# Minibinder design against cytochrome c oxidase copper chaperone

The target is the cytochrome c oxidase copper chaperone from Sauria, a small, cysteine-rich protein that helps supply copper to the oxidase in mitochondria. The site is a largely helical surface of mixed charged and hydrophobic residues, flanked by the two ends of the chain. All structures and binding effects described here come from computation, not experiment.

Target sequence: MSSVAAASCDGKGAGEAAGEAKKPLKPCCACPETKKARDACIIEKGEENCGHLIEAHKECMRALGFKI

Starting binder, 80 residues: SEIIDLIEQVIDEGEEQIEEVEGFDQEPLILEAIFKLDILRELRKFYKENPSMDSKKILRIVSKFRSKIINLVKEIKANN

Predicted structure:
């Protein structure tokens, strides 16, 4: 893995078990539940109709320490 | 398929552009670009699983996100 941009979240990127939730996840793999909801909405309705889900995912990312 | 090939080309292009700037001190903009790229990857997966879907809708998303990544990378470079 040469860079964050080249990394894919196809399989697993969340890391370890939920009992020891830790911050350092790849950005593309973090917050999988809000990510799934955001992606499904954008594909189905277009980005302009999914602002609330986009913001919910960003809030989850901020809780993990990402500066977004 | 030609649509899958196009999505893959746009993903490869976006990866190269983001790699040029991922070391810059512009984390919010870099993360925005990474999210757009990741959605393109999910779109590729979705279309492979549902190839009878309206291709015009797929292509609109691809074109829009390609442009957004280009503009984000330009903004990252301009702010640095």
């Amino acid at each position: 893995m040469s860079s964050v941009a080249a990394a894919s979240c196809d399989g697993k990127g969340a890391g370890e078990a939920a009992g020891e939730a830790k911050k350092p996840l790849k950005p593309c793999c973090a917050c999988p539940e809000t990510k799934k909801a955001r992606d499904a909405c954008i594909i189905e309705k277009g980005e302009e109709n999914c602002g609330h889900l986009i913001e919910a995912h960003k809030e989850c990312m901020r809780a993990l320490g990402f500066k977004i | 398929s030609e649509i899958i090939d196009l999505i893959e080309q746009v993903i490869d292009e976006g990866e190269e552009q983001i790699e040029e700037v991922e070391g810059f001190d512009q984390e919010p903009l870099i993360l925005e670009a990474i999210f757009k790229l990741d959605i393109l990857r999910e779109l590729r997966k979705f279309y492979k699983e549902n190839p009878s879907m309206d291709s015009k809708k797929i292509l609109r998303i691809v074109s829009k996100f390609r442009s957004k990544i280009i503009n984000l990378v330009k903004e990252i470079k301009a702010n640095n």

The binder has three helices. Helix 2 supplies most of the starting interface, running from target P27 and the C-terminal residues F66 to I68 across to target D39, I42 and I43. Helix 3 meets target I43, E44, E47 and E48, while helix 1 and the loop after it touch the target's N-terminus. Each step makes one or two substitutions in the parent, the best design so far. Substitutions always refer to the binder, and target residues are labelled as such.

Step 1. F65T likely disfavors complex formation. In the parent, F65 on helix 3 rests against target E47, whereas threonine finds no stable partner. Several helix 2 contacts also lapse, including that of binder I39 with target R38. The short, polar side chain probably cannot cover the surface that the ring does. F65 stays.

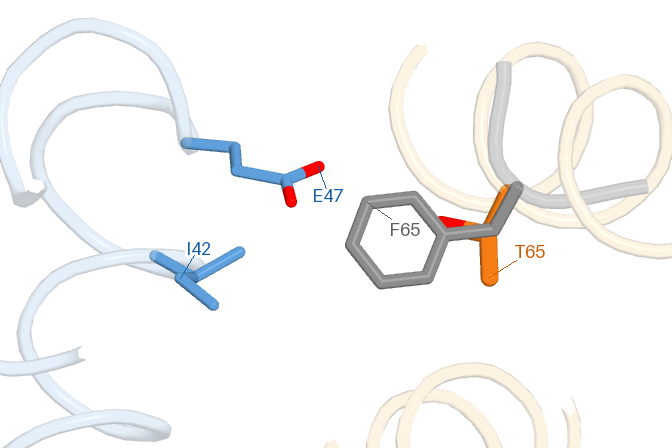
F65T near target I42 and E47, with the old side chain in gray, the new one in orange and target residues in blue. Here and below, any dashes link polar atoms that lie close in one sampled model; the text goes by what most predictions agree on, which may be fewer bonds.

Step 2. The binder with E32K should bind the target less avidly than the parent. E32, on helix 2, forms a salt bridge with target K58 and lies against target I68. Lysine keeps neither contact, and nearby binder F35 loses target H57. The reversal replaces an attractive charge pair with two positive charges, a plausible reason for the loss. E32 is retained.

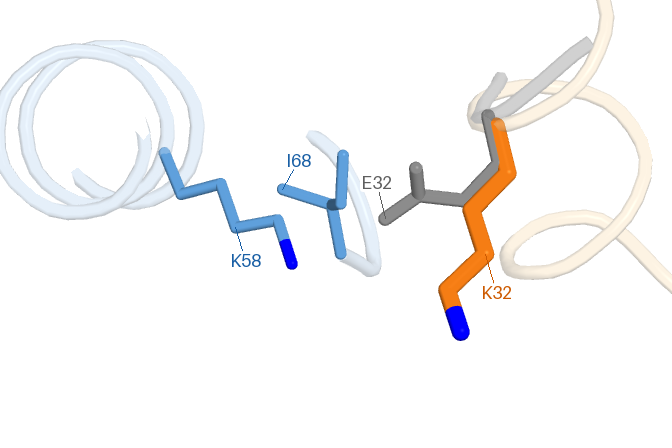
E32K with target K58 and I68.

Step 3. The predicted effect of K57N on binding is neutral. From helix 3, K57 hydrogen-bonds to the backbone of target I43 and E44, while the shorter asparagine only grazes target I43. The hydrogen bond from binder E27 to the backbone of target K67 also disappears. These bonds seem to add little net stability, as is common where water competes for the same groups. The parent is unchanged.

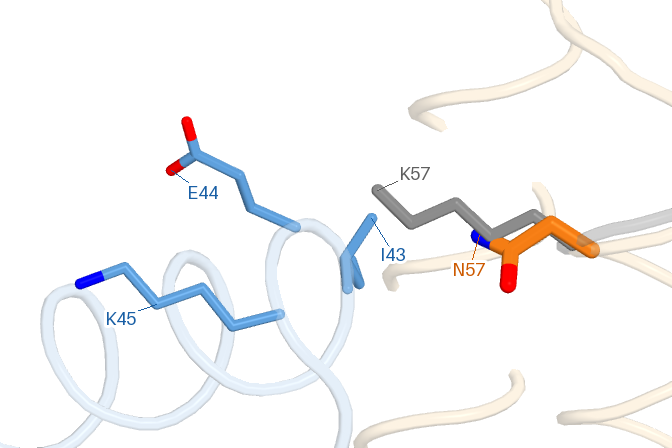
K57N with target I43, E44 and K45.

Step 4. Judged against the parent, the D38Y variant's modelled hold on the target is looser. D38, midway along helix 2, touches target C28 and pairs with target K35, although it also sits near the like charge of target D39. Tyrosine lies against target P27 and C28 but gives up the salt bridge, and binder E22, E27 and E32 each lose a contact. The ring may be too bulky to let the helix settle. D38Y is dropped.

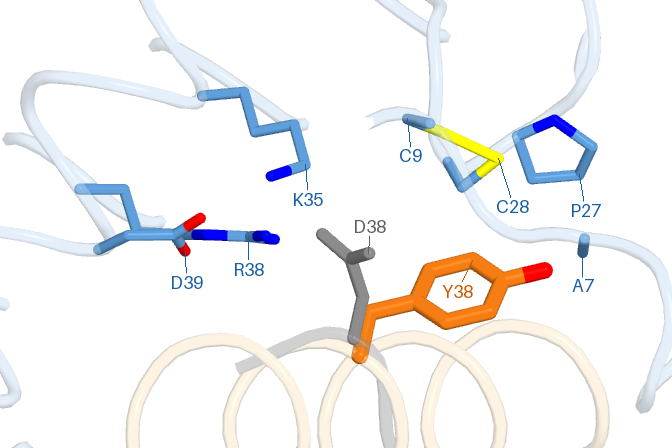
D38Y among target P27, C28, K35, R38 and D39.

Step 5. E27Y is expected to work against complex formation. At the start of helix 2, E27 lies along target K67 and hydrogen-bonds to its backbone. Tyrosine makes no lasting contact, and the rest of the interface holds. Since the hydrogen bond is lost without penalty in step 3, the cost may lie in losing the side-chain contact or the negative charge beside a lysine. E27 remains.

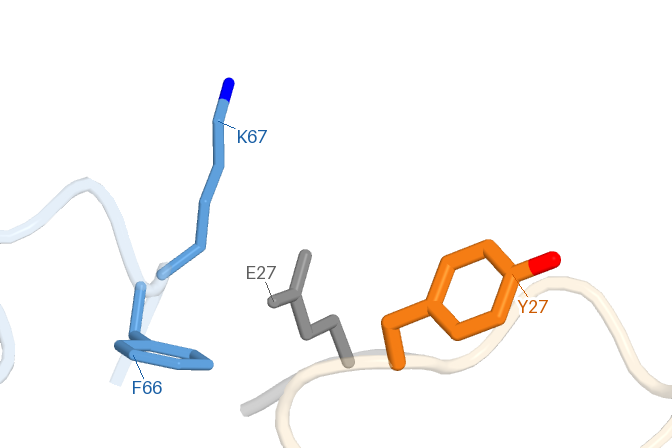
E27Y beside target F66 and K67.

Step 6. The binder with E42V should bind about as avidly as the parent. Like D38, E42 on helix 2 bridges to target K35 while lying close to the acidic target D39. Valine removes both the attraction and the repulsion, and nestles against target D39 and I43. The gains and losses appear to cancel, so this salt bridge looks dispensable. With no improvement, the parent keeps E42.

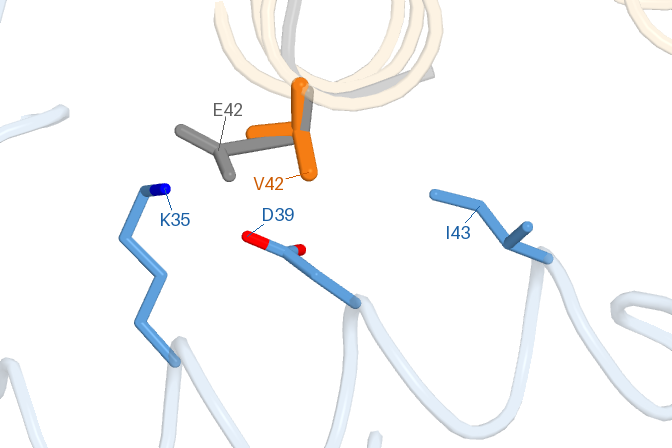
E42V with target K35, D39 and I43.

Step 7. The computed effect of E32S on binding is negative. Serine reaches neither target K58 nor target I68, the two partners of the glutamate, and binder E22, I39 and F65 also lose contacts. Serine brings no positive charge, so repulsion alone cannot account for both results at this position. In this parent, the reach and negative charge of E32 both seem useful, and it stays.

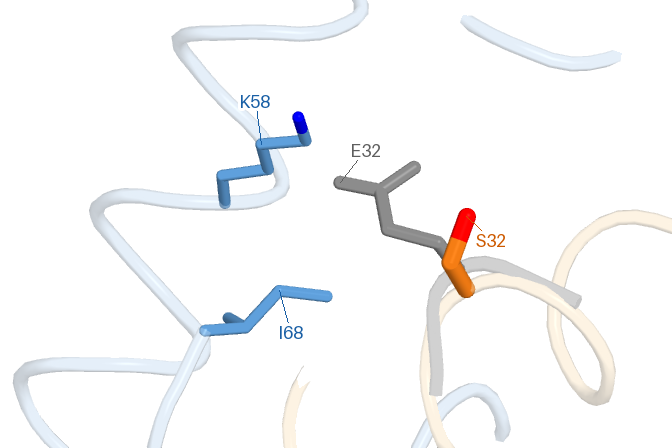
E32S with target K58 and I68.

Step 8. Compared with the parent, the L31P variant's predicted hold on the target is far looser. L31 on helix 2 fits among target P27, F66 and I68, a hydrophobic cluster. Proline only brushes target K67 and I68, the binder shifts on the target, and binder E27 loses its hold on target K67. Proline lacks both leucine's reach and the backbone NH that a helix uses, so it probably harms packing and local structure together. It is not adopted.

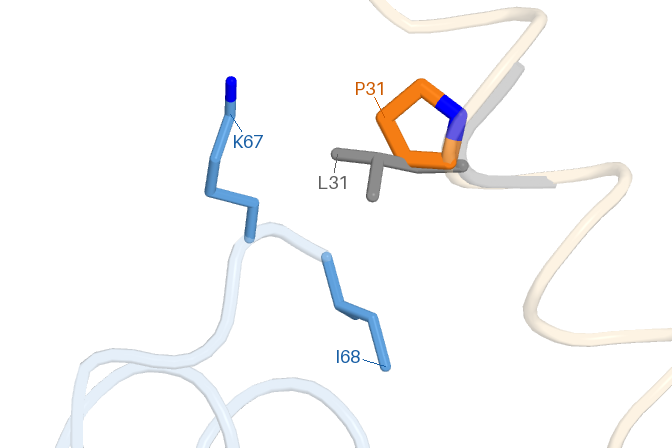
L31P near target K67 and I68, with the old binder laid onto the new pose.

Step 9. Together, F35T and F65N likely disfavor complex formation. F35 on helix 2 sits against target H57, M61 and I68, whereas threonine scarcely reaches target R38 and I68. Asparagine at 65 loses the contact with target E47, as threonine does in step 1. Trading two aromatic rings for small polar groups presumably buries less hydrophobic surface, but the cost cannot be divided between them. Both phenylalanines stay.

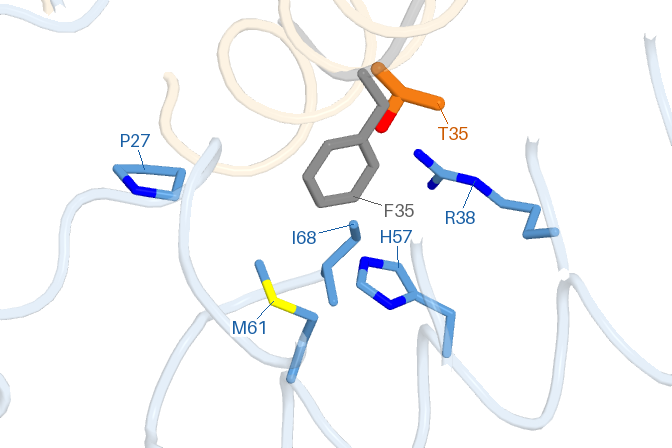
F35T with target P27, R38, H57, M61 and I68.

Step 10. The binder with I39V and K68R should bind the target more avidly than the parent. On helix 2, valine keeps isoleucine's contact with target I42 and gives up target R38. On helix 3, arginine preserves lysine's salt bridge with target E47. Binder F35 leaves target H57 and settles against target R38, I42 and I54, while binder E32 loses both its contacts, so these are evidently not essential in this arrangement. The smaller valine may make room for the ring, though neither substitution is tested alone. Both are carried forward in the new parent.

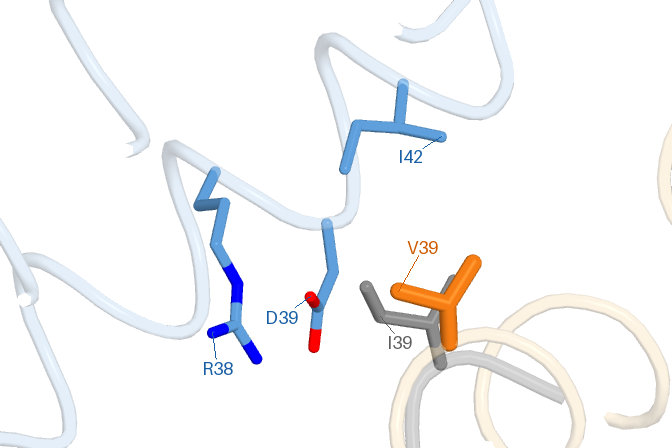
I39V with target R38, D39 and I42.

Step 11. The predicted effect of E15D on binding is negative. E15 on helix 1 only skims target A5, and aspartate has no stable contact. The binder shifts: F35 moves from target I42 and I54 back to target H57 and M61, and E32 regains its bridge to target K58. So faint a lost contact hardly explains this, although aspartate's lower helix propensity may contribute. E15 is kept.

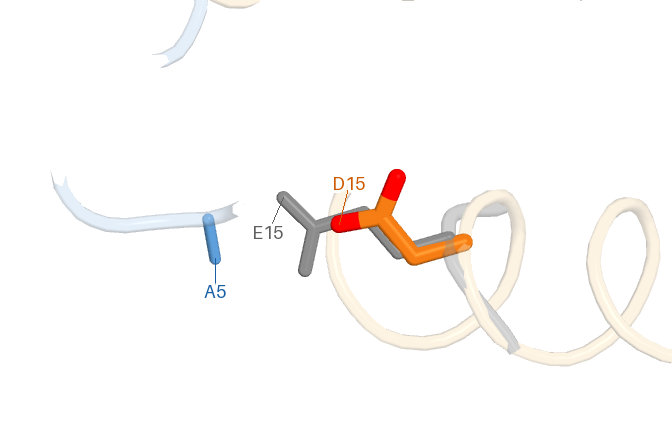
E15D near target A5.

Step 12. Judged against the parent, the D38S variant's modelled hold on the target is firmer. In this parent, D38 touches target C28 and K35 but no longer makes a salt bridge. Serine exchanges those contacts for a hydrogen bond to target D39. A small, neutral hydroxyl probably suits a place beside a carboxylate better than another acid does, and it avoids the bulk of tyrosine. S38 joins the parent.

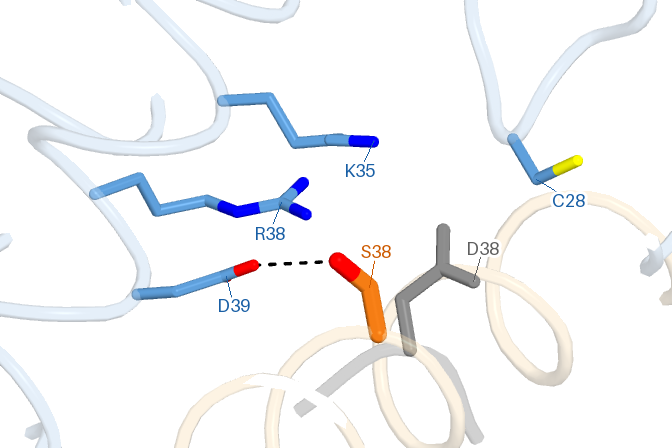
D38S with target C28, K35, R38 and D39.

Step 13. P28A with L31I is expected to disfavor complex formation strongly. Near the start of helix 2, P28 just grazes target K67, and alanine rests on target I68 instead. Isoleucine at 31 keeps all of leucine's partners, target P27, F66 and I68. Farther along, binder F35 again leaves target I42 and I54 for target H57 and M61. The local contacts give no reason for so large a loss, and this step cannot separate the two substitutions. Neither is kept.

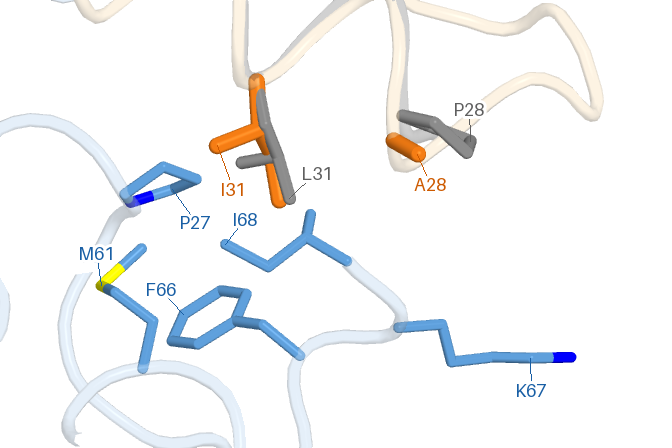
P28A and L31I with target P27, M61, F66, K67 and I68.

Step 14. The binder with E16R should bind much less avidly than the parent. Neither residue at this helix 1 position makes a lasting contact with the target. Even so, binder F35 loses target I42 and I54, binder S38 loses its hydrogen bond, and binder E32 returns to target K58 and I68. The effect appears indirect, perhaps through the binder's own charge balance, and its cause is unresolved. E16 stays.

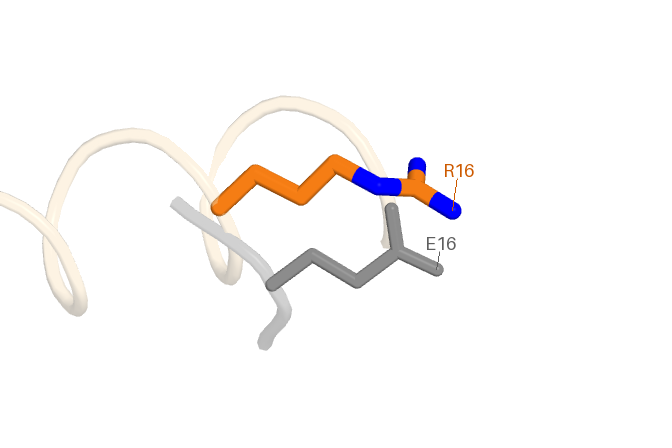
E16R, with no target residue close enough to be drawn.

Step 15. The computed effect of P28A alone is strongly negative. Proline has only a glancing contact with target K67, and alanine with target K67 and I68, yet binder F35 once more trades target I42 and I54 for target H57 and M61. P28A is therefore enough to cause a large loss like that of step 13, leaving the effect of L31I unknown. Proline often suits the first turn of a helix, and here its rigidity may set how helix 2 meets the target. P28 is retained.

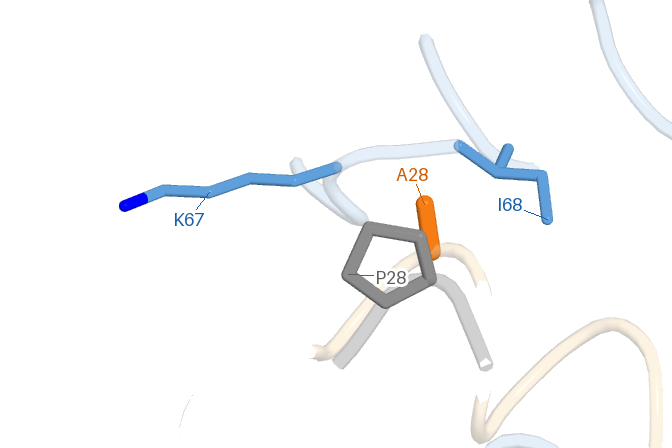
P28A beside target K67 and I68.

Step 16. Relative to the parent, the F46L variant's predicted hold on the target is firmer. Both side chains, toward the end of helix 2, lie against target I43. With leucine, binder V39 and I61 reach that residue as well. The smaller, more flexible side chain probably lets helices 2 and 3 close more snugly around it. L46 is carried forward.

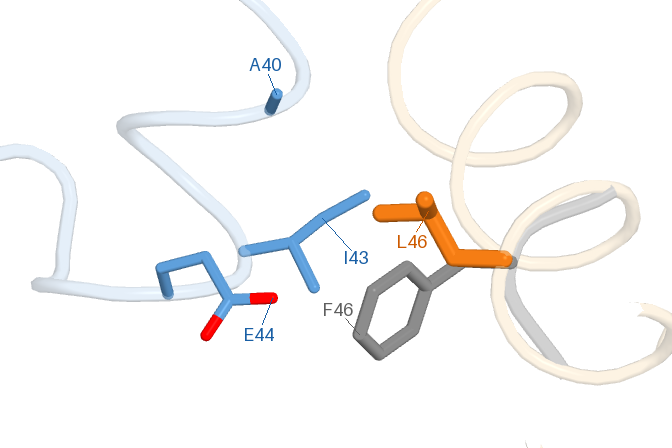
F46L with target A40, I43 and E44.

Step 17. S38A likely disfavors complex formation. Alanine cannot make serine's hydrogen bond to target D39 and has only fleeting contact with target C28, K35 and R38. Binder F35 loses target I42 and I54, and binder V39 loses target I43. Because alanine is also small and uncharged, the result suggests that the hydroxyl itself matters. S38 stays.

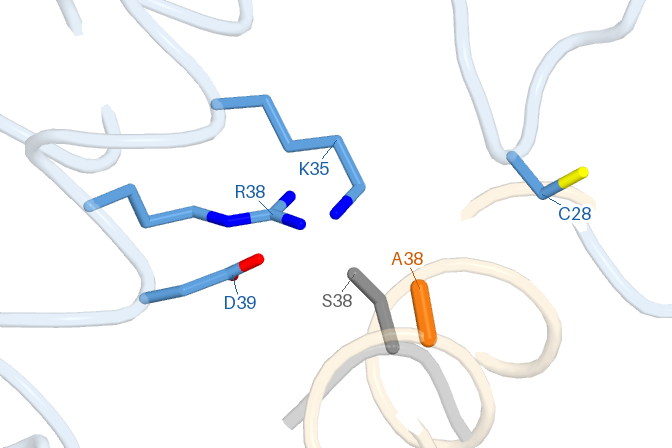
S38A with target C28, K35, R38 and D39.

The best design overall comes from step 16 and carries D38S, I39V, F46L and K68R. It is predicted to bind far better than the starting binder, with a confidently modelled interface.

Final binder: SEIIDLIEQVIDEGEEQIEEVEGFDQEPLILEAIFKLSVLRELRKLYKENPSMDSKKILRIVSKFRSRIINLVKEIKANN

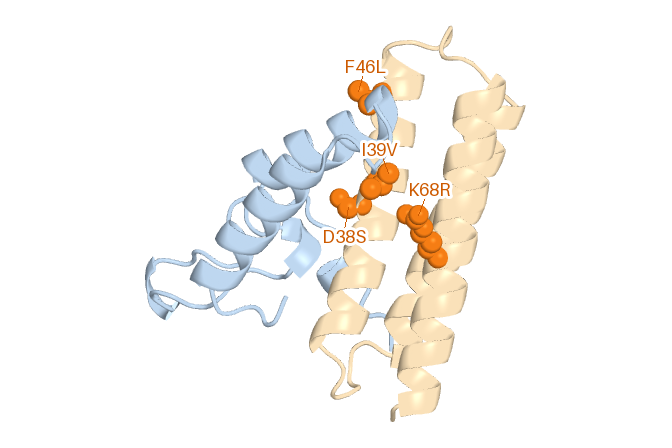
The final complex, with the target in pale blue, the binder in pale orange and the side chains that differ from the start as orange spheres.

## What the target wants from a binder

The predictions favor hydrophobic coverage of two patches. Binder L31 fills the cluster of target P27, F66 and I68, with binder I34 alongside. Around target I42 and I43, moderate aliphatic side chains fit well: binder V39, L43, L46 and I61 all meet target I43, and binder F65 covers target I42. Binder position 35 appears to suit an aromatic ring set against target R38, I42 and I54. Every variant that loses the ring's contacts with target I42 and I54 is predicted to bind less well, even with the salt bridge from binder E32 to target K58 restored, though this is an association and not a demonstrated cause.

Among polar contacts, the predictions favor a small hydrogen-bond donor at binder position 38, facing target D39, and a glutamate at binder position 27, beside target K67. Basic side chains at binder positions 36 and 68 pair with target E47. Binder positions 42 and 57 tolerate the replacements tried, while glutamate at binder position 32 is preferred in the starting arrangement.

The models argue against proline at binder position 31, a bulky ring or alanine in place of S38, and a small polar residue in place of F65. They also favor keeping binder P28, E15 and E16, whose replacement weakens predicted binding although they make little or no contact with the target.